Designing a minibinder against a lipocalin-like domain-containing protein

A phenylalanine set in a loop between a glutamate and a proline was the landmark of this site on the target, a lipocalin-like domain-containing protein. Beside it lay strands bearing a mixture of hydrophobic and charged side chains. Nothing here was measured: all structures and binding effects are computational predictions.

Target sequence: MKTFCSILILLFLLNSCQTETKQNYPDFLLGKWQRTNDELGKTTFENWEDNYTGIGFTLKKNDTVFKETLSIISKNDTLHLKVEGVNEQPTLFKFTEQTDSSFVCENPQNEFPTKIEYWLENKQLKAKVSNDEFDVEFVFERME

Starting binder, 94 residues: DELREKYEHYKRFLQMILRILERKYERLKRRMEEEGLEDDEELKERAEFIKDMIDDIREILENDFGDPGGPFDYASLVSADEILRIARKMILSQ

The two are predicted to dock like this:
Amino acid sequence: MKTFCSILILLFLLNSCQTETKQNYPDFLLGKWQRTNDELGKTTFENWEDNYTGIGFTLKKNDTVFKETLSIISKNDTLHLKVEGVNEQPTLFKFTEQTDSSFVCENPQNEFPTKIEYWLENKQLKAKVSNDEFDVEFVFERME
Amino acid sequence: DELREKYEHYKRFLQMILRILERKYERLKRRMEEEGLEDDEELKERAEFIKDMIDDIREILENDFGDPGGPFDYASLVSADEILRIARKMILSQ
Repeated sequence: MKTFCSILILLFLLNSCQTETKQNYPDFLLGKWQRTNDELGKTTFENWEDNYTGIGFTLKKNDTVFKETLSIISKNDTLHLKVEGVNEQPTLFKFTEQTDSSFVCENPQNEFPTKIEYWLENKQLKAKVSNDEFDVEFVFERME
Repeated sequence: DELREKYEHYKRFLQMILRILERKYERLKRRMEEEGLEDDEELKERAEFIKDMIDDIREILENDFGDPGGPFDYASLVSADEILRIARKMILSQ
């Protein structure tokens, strides 16, 4: 009688260990970042919180002239970069490559960009947005 | 030839961004009219921002990129920085 109860308890323990698969979220992205190559009179920031929600914004003469919400979410067991502006439908870019200090995400249905890359290089956060014809690179320094 | 190729490449990029922004502006204005949101301050500010970017790009295309044999100068370098800034903002949805 007791032997069957022990087996059932063990099965419950195994099922508990099979709960959520922990996604490999990009820890290198976290923090507050300032773009190094802004146009004169403008300052662009990208701030990533511990829950992998980010805010990109640009200041001009102390006024916010641009703001976007970013997040890294899991959908169908795959990470996505979610990009949304005020009162617009979000755009999802599916992760296609990842290392401890980089990722690539893609949306081939978008006109521009269709590909977004983030990587850490020499203490700088770099991002590249591209399609088949064009690419643009951003360089950020860590603030804190 | 290499310099001219870079010049035409940036021009084509700006033309693509302009087309995308014009479509975004038209969609936003149409939504505001259809949903009765012409007085929504956030949407008005976004529409104005998109319109200002459209106007800036049109000015760059007319003044700095109008003649392939024209001077490659500081304004072209500013245009490259504007391309980078514009592309950052275009990460927001199409």

The binder began with its first helix against the target's E111, F112 and F134, and its third across the strands, near F66, E68, V136 and F138. In each round, swaps were made in the working design, the best so far, and the variant was compared with it.

Round 1. The F13I variant showed much poorer predicted binding. The binder's F13, on helix 1, had nestled against the target's F112, F134 and V136. With isoleucine the complex could not be modelled with confidence, so the new contacts are unknown. A shorter, branched side chain probably could not stand in for a flat ring among those aromatics.

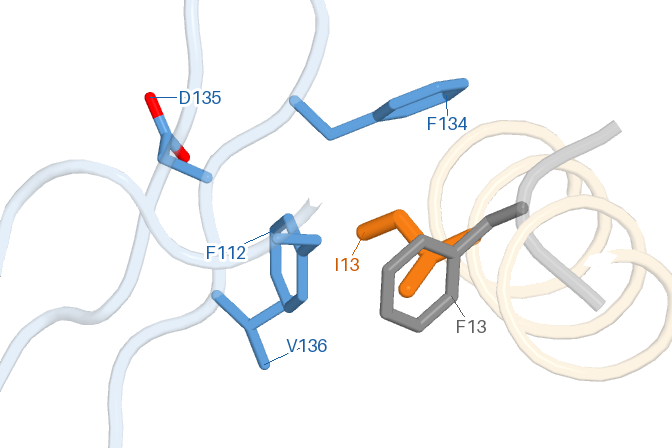
F13I near target F112, F134 and V136, with the old side chain gray, the new one orange and target residues blue. Throughout, dashed lines are the polar contacts of just the one model drawn; the discussion ignores those that don't recur across predictions.

Round 2. The F13M/R23Q/L92F substitutions reduced predicted affinity, and no reliable pose emerged. They removed the ring at binder position 13, the charge with which R23 paired with target E111, and the helix 3 leucine that lay on target F66, E68 and G85. This round alone could not apportion the blame.

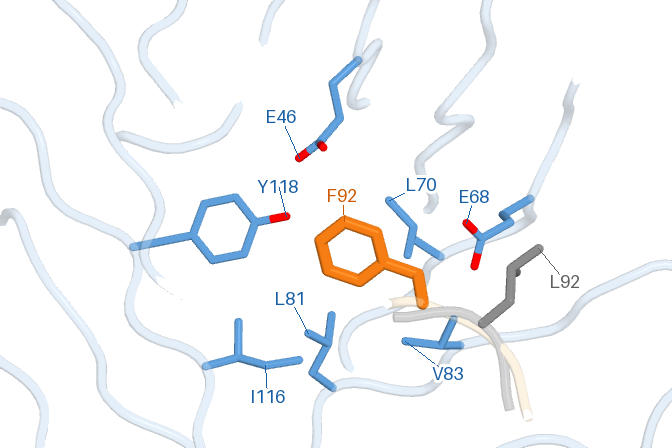
L92F near target E46, E68, L70 and V83.

Round 3. Let's talk about F13M by itself. It hurt predicted binding and again left the pose uncertain. Methionine is hydrophobic and flexible, but presumably lacked the broad face that phenylalanine offered to target F112 and F134. This swap could have accounted for the previous round's loss.

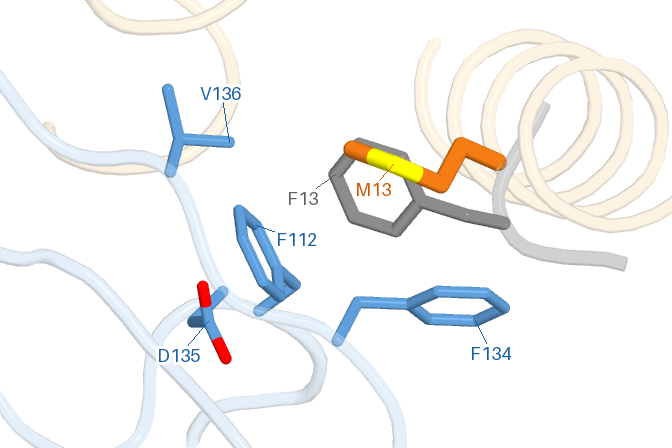
F13M near target F112, F134 and V136.

Round 4. The F13K/S93E variant showed far poorer computed binding, with no dependable model of the complex. Binder S93, in the tail, had only grazed target E88, where a glutamate might be repelled. Given the earlier results, though, a charged lysine facing the target's F112, F134 and V136 was the likelier problem.

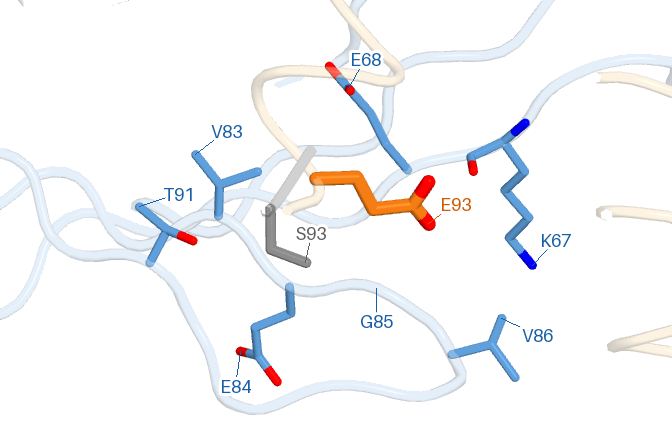
S93E near target E68, E84, G85 and V86.

Round 5. The I20W substitution sharply reduced predicted affinity. Binder I20, further along helix 1, had rested against target E111. Tryptophan may have been too bulky to sit so close to that loop, although the pose was too uncertain to show a clash.

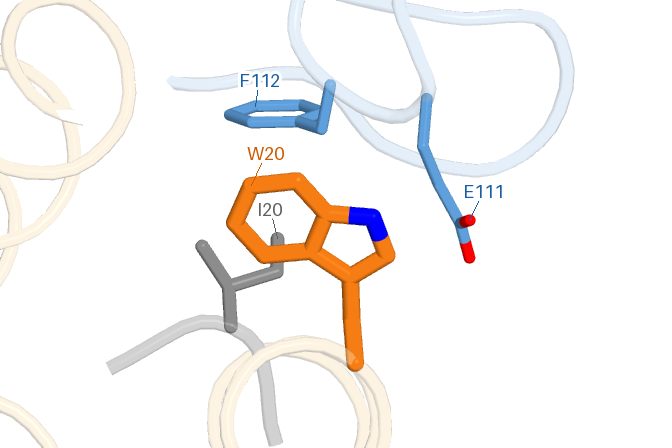
I20W near target E111 and F112.

Round 6. Next came R12A/R23Q/L92M, which left predicted binding about the same. Binder A12 still touched target F134, while Q23 gave up the salt bridge to E111. Binder M92 stayed on target F66 and E68, adding a backbone hydrogen bond with the latter. Either the two arginines mattered little or losses and gains cancelled. The starting sequence remained the working design.

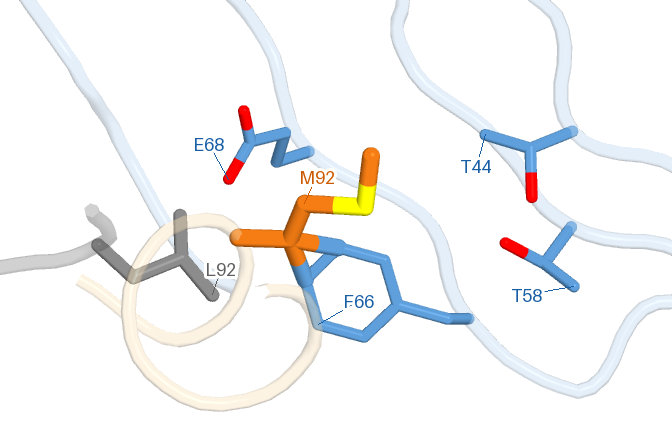
L92M near target F66 and E68, with the old binder laid onto the new pose.

Round 7. The M16L/R19K/R85F variant showed essentially unchanged predicted binding and was not kept. The helix 1 swaps were conservative: L16 still met target F112 and F134, and K19 preserved the salt bridge to target E111. On helix 3, R85 had paired with target E39 but sat near the like-charged K42. Phenylalanine lay against target R35 and T58 instead, perhaps an even trade.

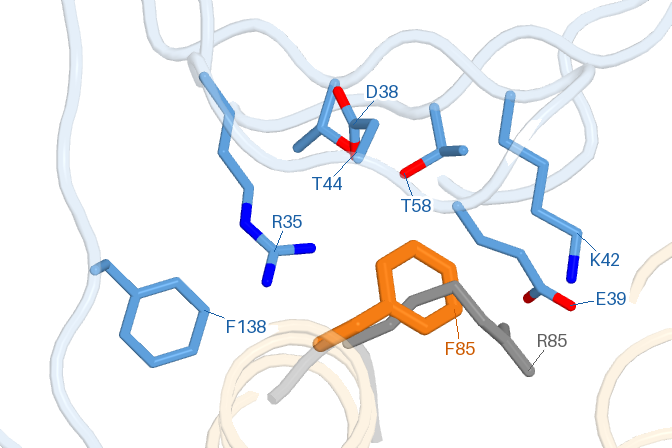
R85F near target R35, E39, K42 and T58.

Round 8. The A87S/Q94Y substitutions were about neutral for predicted affinity and were also set aside. Serine on helix 3 lost alanine's contact with target V136. At the binder's C-terminus, tyrosine left target N110 and merely brushed E88. Neither original contact seemed to contribute much in this pose.

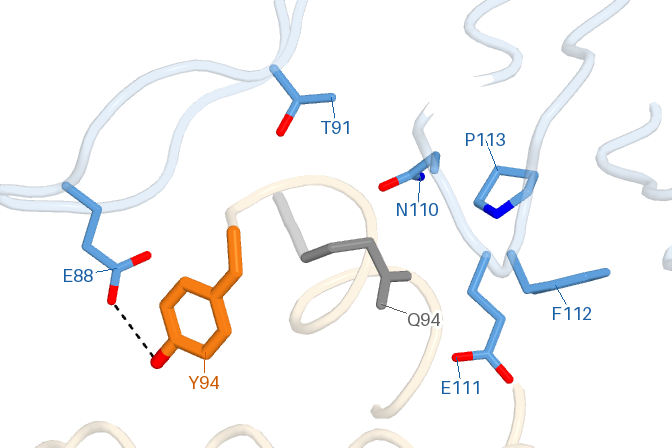
Q94Y near target E88, N110 and F112.

Round 9. Consider F49W/R85Q/L92Y. It helped predicted binding and became the working design. Binder Y92 kept leucine's contacts with target F66 and E68, reached V83 and hydrogen-bonded to E68, a good use of a polar-tipped ring on a mixed surface. Binder Q85 exchanged arginine's conflicting charge interactions for a hydrogen bond to target T44, and nearby D81 gained a salt bridge to target R35. On helix 2, W49 lost the contact with target F66. The helix 3 swaps looked the more useful, but neither was tested alone.

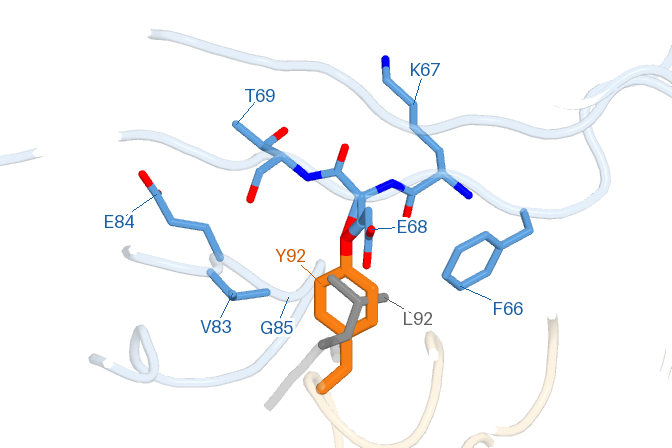
L92Y near target F66, E68 and V83.

Round 10. The D81Q variant showed poorer predicted binding. Binder D81, on helix 3, had formed salt bridges with target R35 and K42, despite lying near the acidic D38. Glutamine hardly reached target E39, the pose shifted, and binder A87 came off target V136. The negative charge apparently helped anchor this end of the helix.

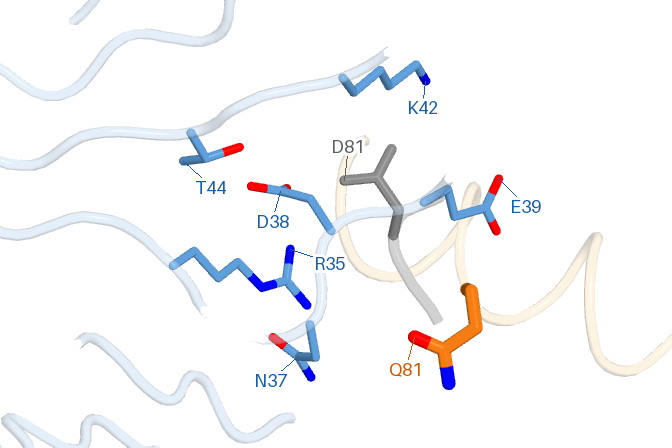
D81Q near target R35, D38, E39 and K42.

Round 11. The D56E/R88F substitutions enhanced predicted affinity and were carried forward. Binder position 56, on helix 2, made no lasting contact with the target before or after. On helix 3, R88 had lain against target F66 and F138 while pairing with E68. Phenylalanine gave up the salt bridge, kept both aromatic neighbours and added target T44. A ring probably suited those surroundings better than a charge, though the swap was not isolated.

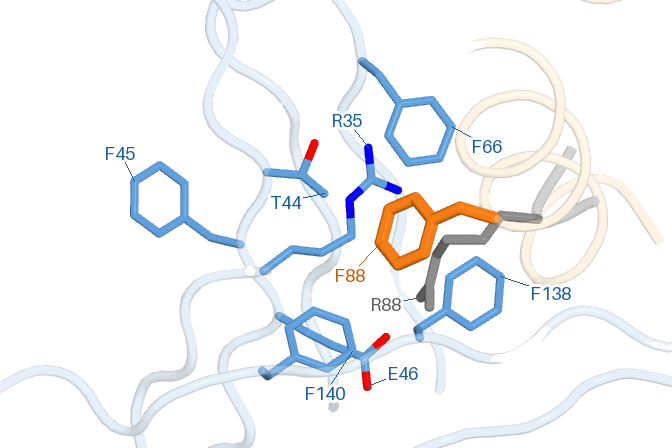
R88F near target T44, F66, F138 and F140.

Round 12. Then came S93L, which helped predicted binding and joined the working design. The serine in the binder's tail had no persistent partner, whereas leucine settled on target F66, plausibly shielding the ring from water. Binder F88 left F66, and further away W49 met target V65 and R31 hydrogen-bonded to the backbone of target N87. Some of the benefit may therefore have come from a wider resettling.

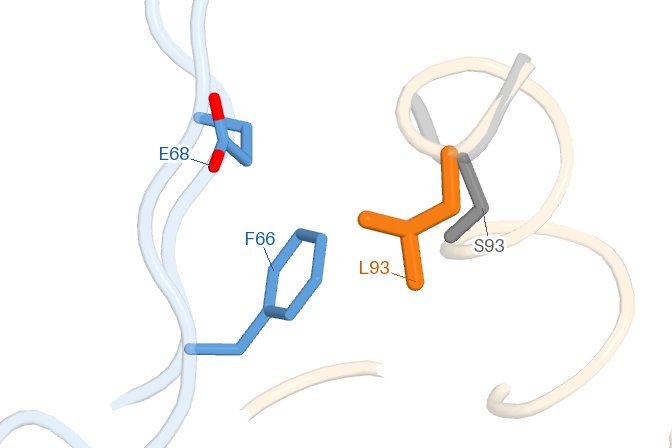
S93L near target F66 and E68.

Round 13. The Q94N variant showed poorer computed binding. By now the binder's last residue was well embedded, lying against target V83, T91 and F93 and hydrogen-bonding to N110 and the F112 backbone. Asparagine, a methylene shorter, engaged only target N87 and T91. Reach seemed to matter here in a way it had not in round 8, when glutamine touched only N110.

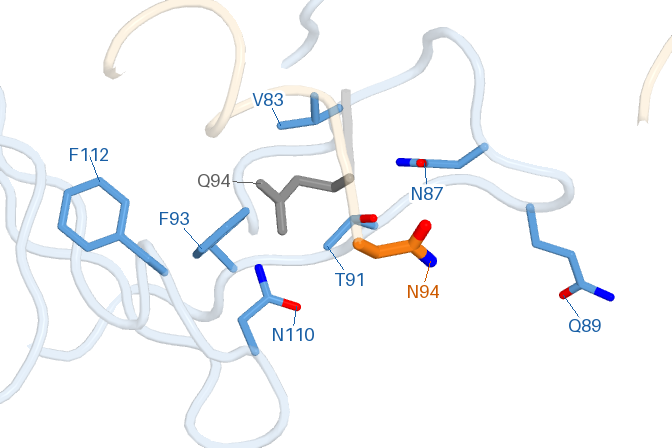
Q94N near target N87, T91, F93, N110 and F112.

Round 14. The Q85N/A87L substitutions greatly reduced predicted affinity. Binder Q85 had hydrogen-bonded to target D38 and T44, and A87 had fitted against target V136 and F138. Neither replacement held any stable contact. Asparagine may have fallen short, or leucine may have pushed helix 3 off the strands, crowding a spot where the smaller serine had earlier been tolerated.

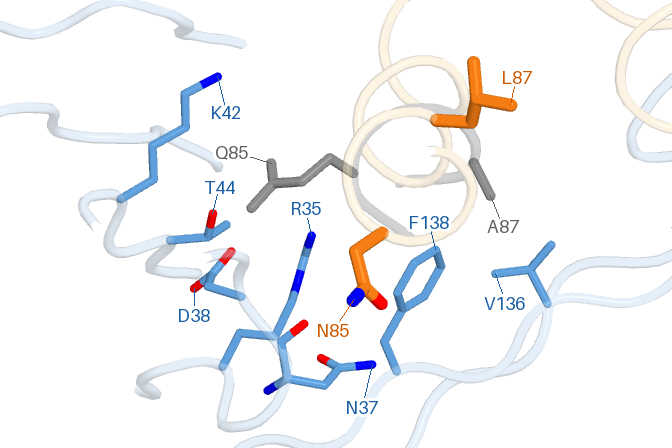
Q85N/A87L near target D38, T44, V136 and F138.

Round 15. Let's turn to R46Y/Y92I. It hurt predicted binding badly. Binder R46, on helix 2, had formed a salt bridge with target E68 and a hydrogen bond to the G85 backbone, while tyrosine there engaged target E88 instead. Binder Y92 had come to reach target L70 and hydrogen-bond to target E46 and the G56 backbone. Isoleucine, with neither the length nor the hydroxyl, kept only F66 and E68. Either loss could have been costly.

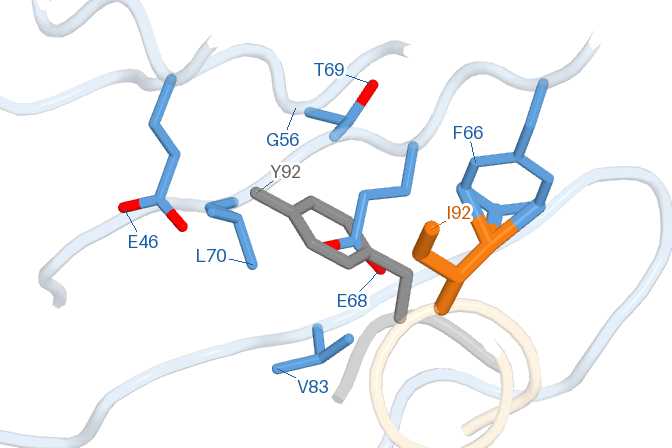
Y92I near target E46, G56, F66, E68 and L70.

Round 16. The L84I variant showed better predicted binding and became the working design. Both side chains on helix 3 contacted target V136 and F138, but isoleucine leaned on R35 in place of N37, and binder I91 regained contact with target F138. Branching nearer the backbone may have seated the helix more snugly, though such modest contact changes explain the gain only partly.

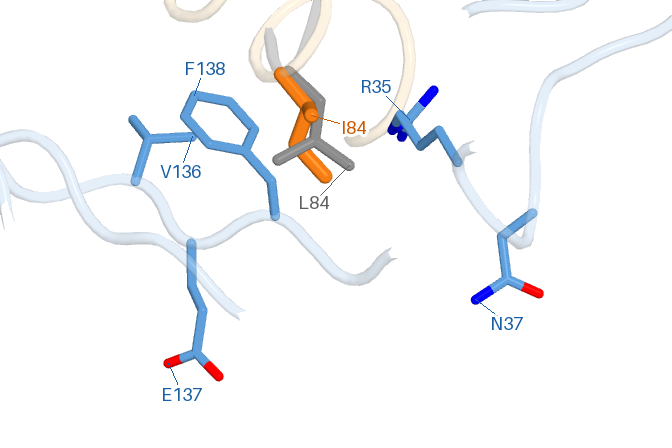
L84I near target R35, N37, V136 and F138.

Round 17. The F13M/K24I substitutions strongly reduced predicted affinity. Binder M13 retained target F112, F134 and V136, although this swap had been unfavorable alone in round 3. Also on helix 1, K24 had lain along target V86 and hydrogen-bonded to N87. Isoleucine lost that bond and scarcely met V86, and binder R31 let go of N87 too. A looser hold on this loop probably compounded the loss of the ring.

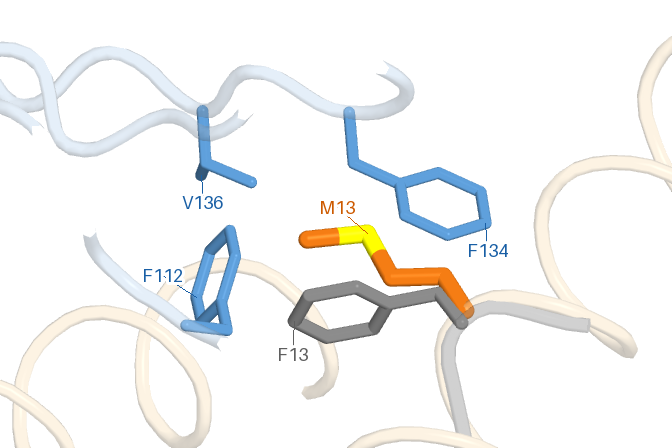
F13M near target F112, F134 and V136.

Round 18. Take K24F/Y92M. It hurt predicted binding severely. Binder F24 stayed on target V86 but could not hydrogen-bond to N87. Binder M92 covered target F66, E68 and L70, yet lost tyrosine's bonds to target E46 and G56. Methionine had seemed an adequate substitute for leucine in round 6, but leucine had no such bonds to lose. Hydrophobic contact alone appeared insufficient at one or both positions.

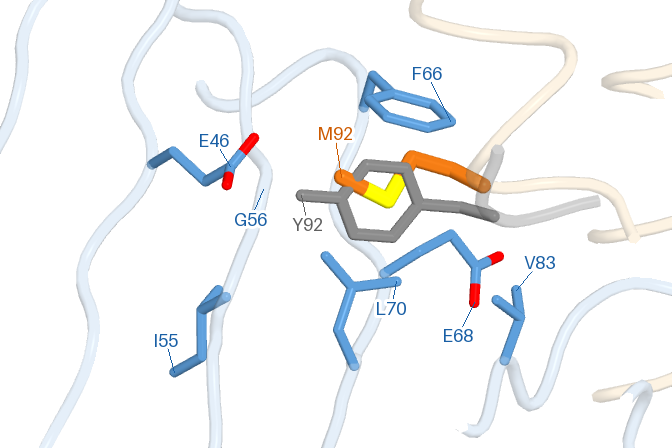
Y92M near target E46, G56, F66, E68 and L70.

Round 19. The I17M/I84L/L93P variant showed much poorer predicted binding, and the pose moved. On helix 1, M17 only skimmed target F112, against which isoleucine had rested. Binder L84 no longer held target R35, V136 or F138, and P93 lost target F66 while probably restricting the tail's backbone. Two of these swaps removed side chains that had each helped alone, so the loss could not be pinned on any one.

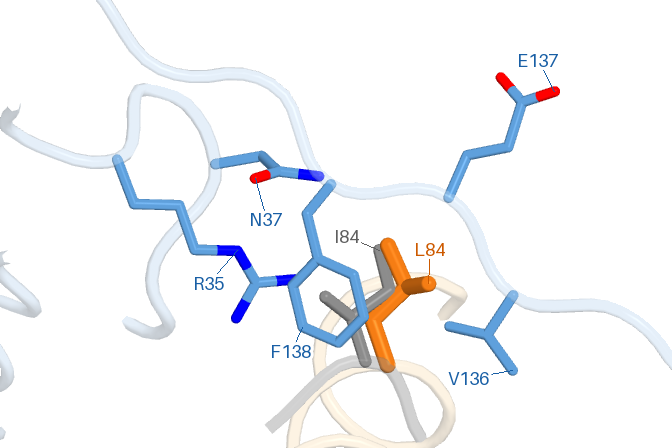
I84L near target R35, V136 and F138.

The best design overall came from round 16 and carried F49W/D56E/L84I/Q85/F88/Y92/L93 in place of the starting residues, the last four from R85Q, R88F, L92Y and S93L. It was predicted to bind far better than the starting binder, with a confidently modelled interface.

Final sequence: DELREKYEHYKRFLQMILRILERKYERLKRRMEEEGLEDDEELKERAEWIKDMIDEIREILENDFGDPGGPFDYASLVSADEIIQIAFKMIYLQ

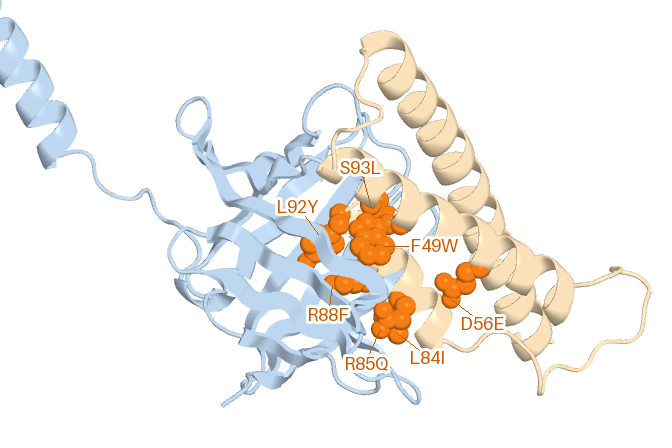
The final complex, with the target pale blue, the binder pale orange and side chains that differ from the start as orange spheres.

On helix 1, the predictions favored phenylalanine at binder position 13, facing target F112, F134 and V136, with a moderately sized isoleucine at 20. Lysine at 24 and arginine at 46 appeared to secure the target's loop from G85 to N87, although both were changed only alongside other residues.

On helix 3, they favored an acid at binder position 81 for target R35, isoleucine at 84 and a small residue at 87 over target V136 and F138, and glutamine at 85 to reach target D38 and T44. Phenylalanine at 88 suited the patch around target F138 and F140, while tyrosine at 92 combined hydrophobic contact with hydrogen bonds to target E46 and G56. The evidence for 85, 87, 88 and 92 came from combined swaps. In the tail, leucine at 93 covered target F66, and glutamine at 94 reached target N110.

The predictions argued against losing the ring at 13, putting tryptophan at 20, neutralizing 81 or shortening 94. Less directly, they disfavored bulk at 87, proline at 93 and exchanging the hydrogen-bonding side chains at 24 and 92 for purely hydrophobic ones.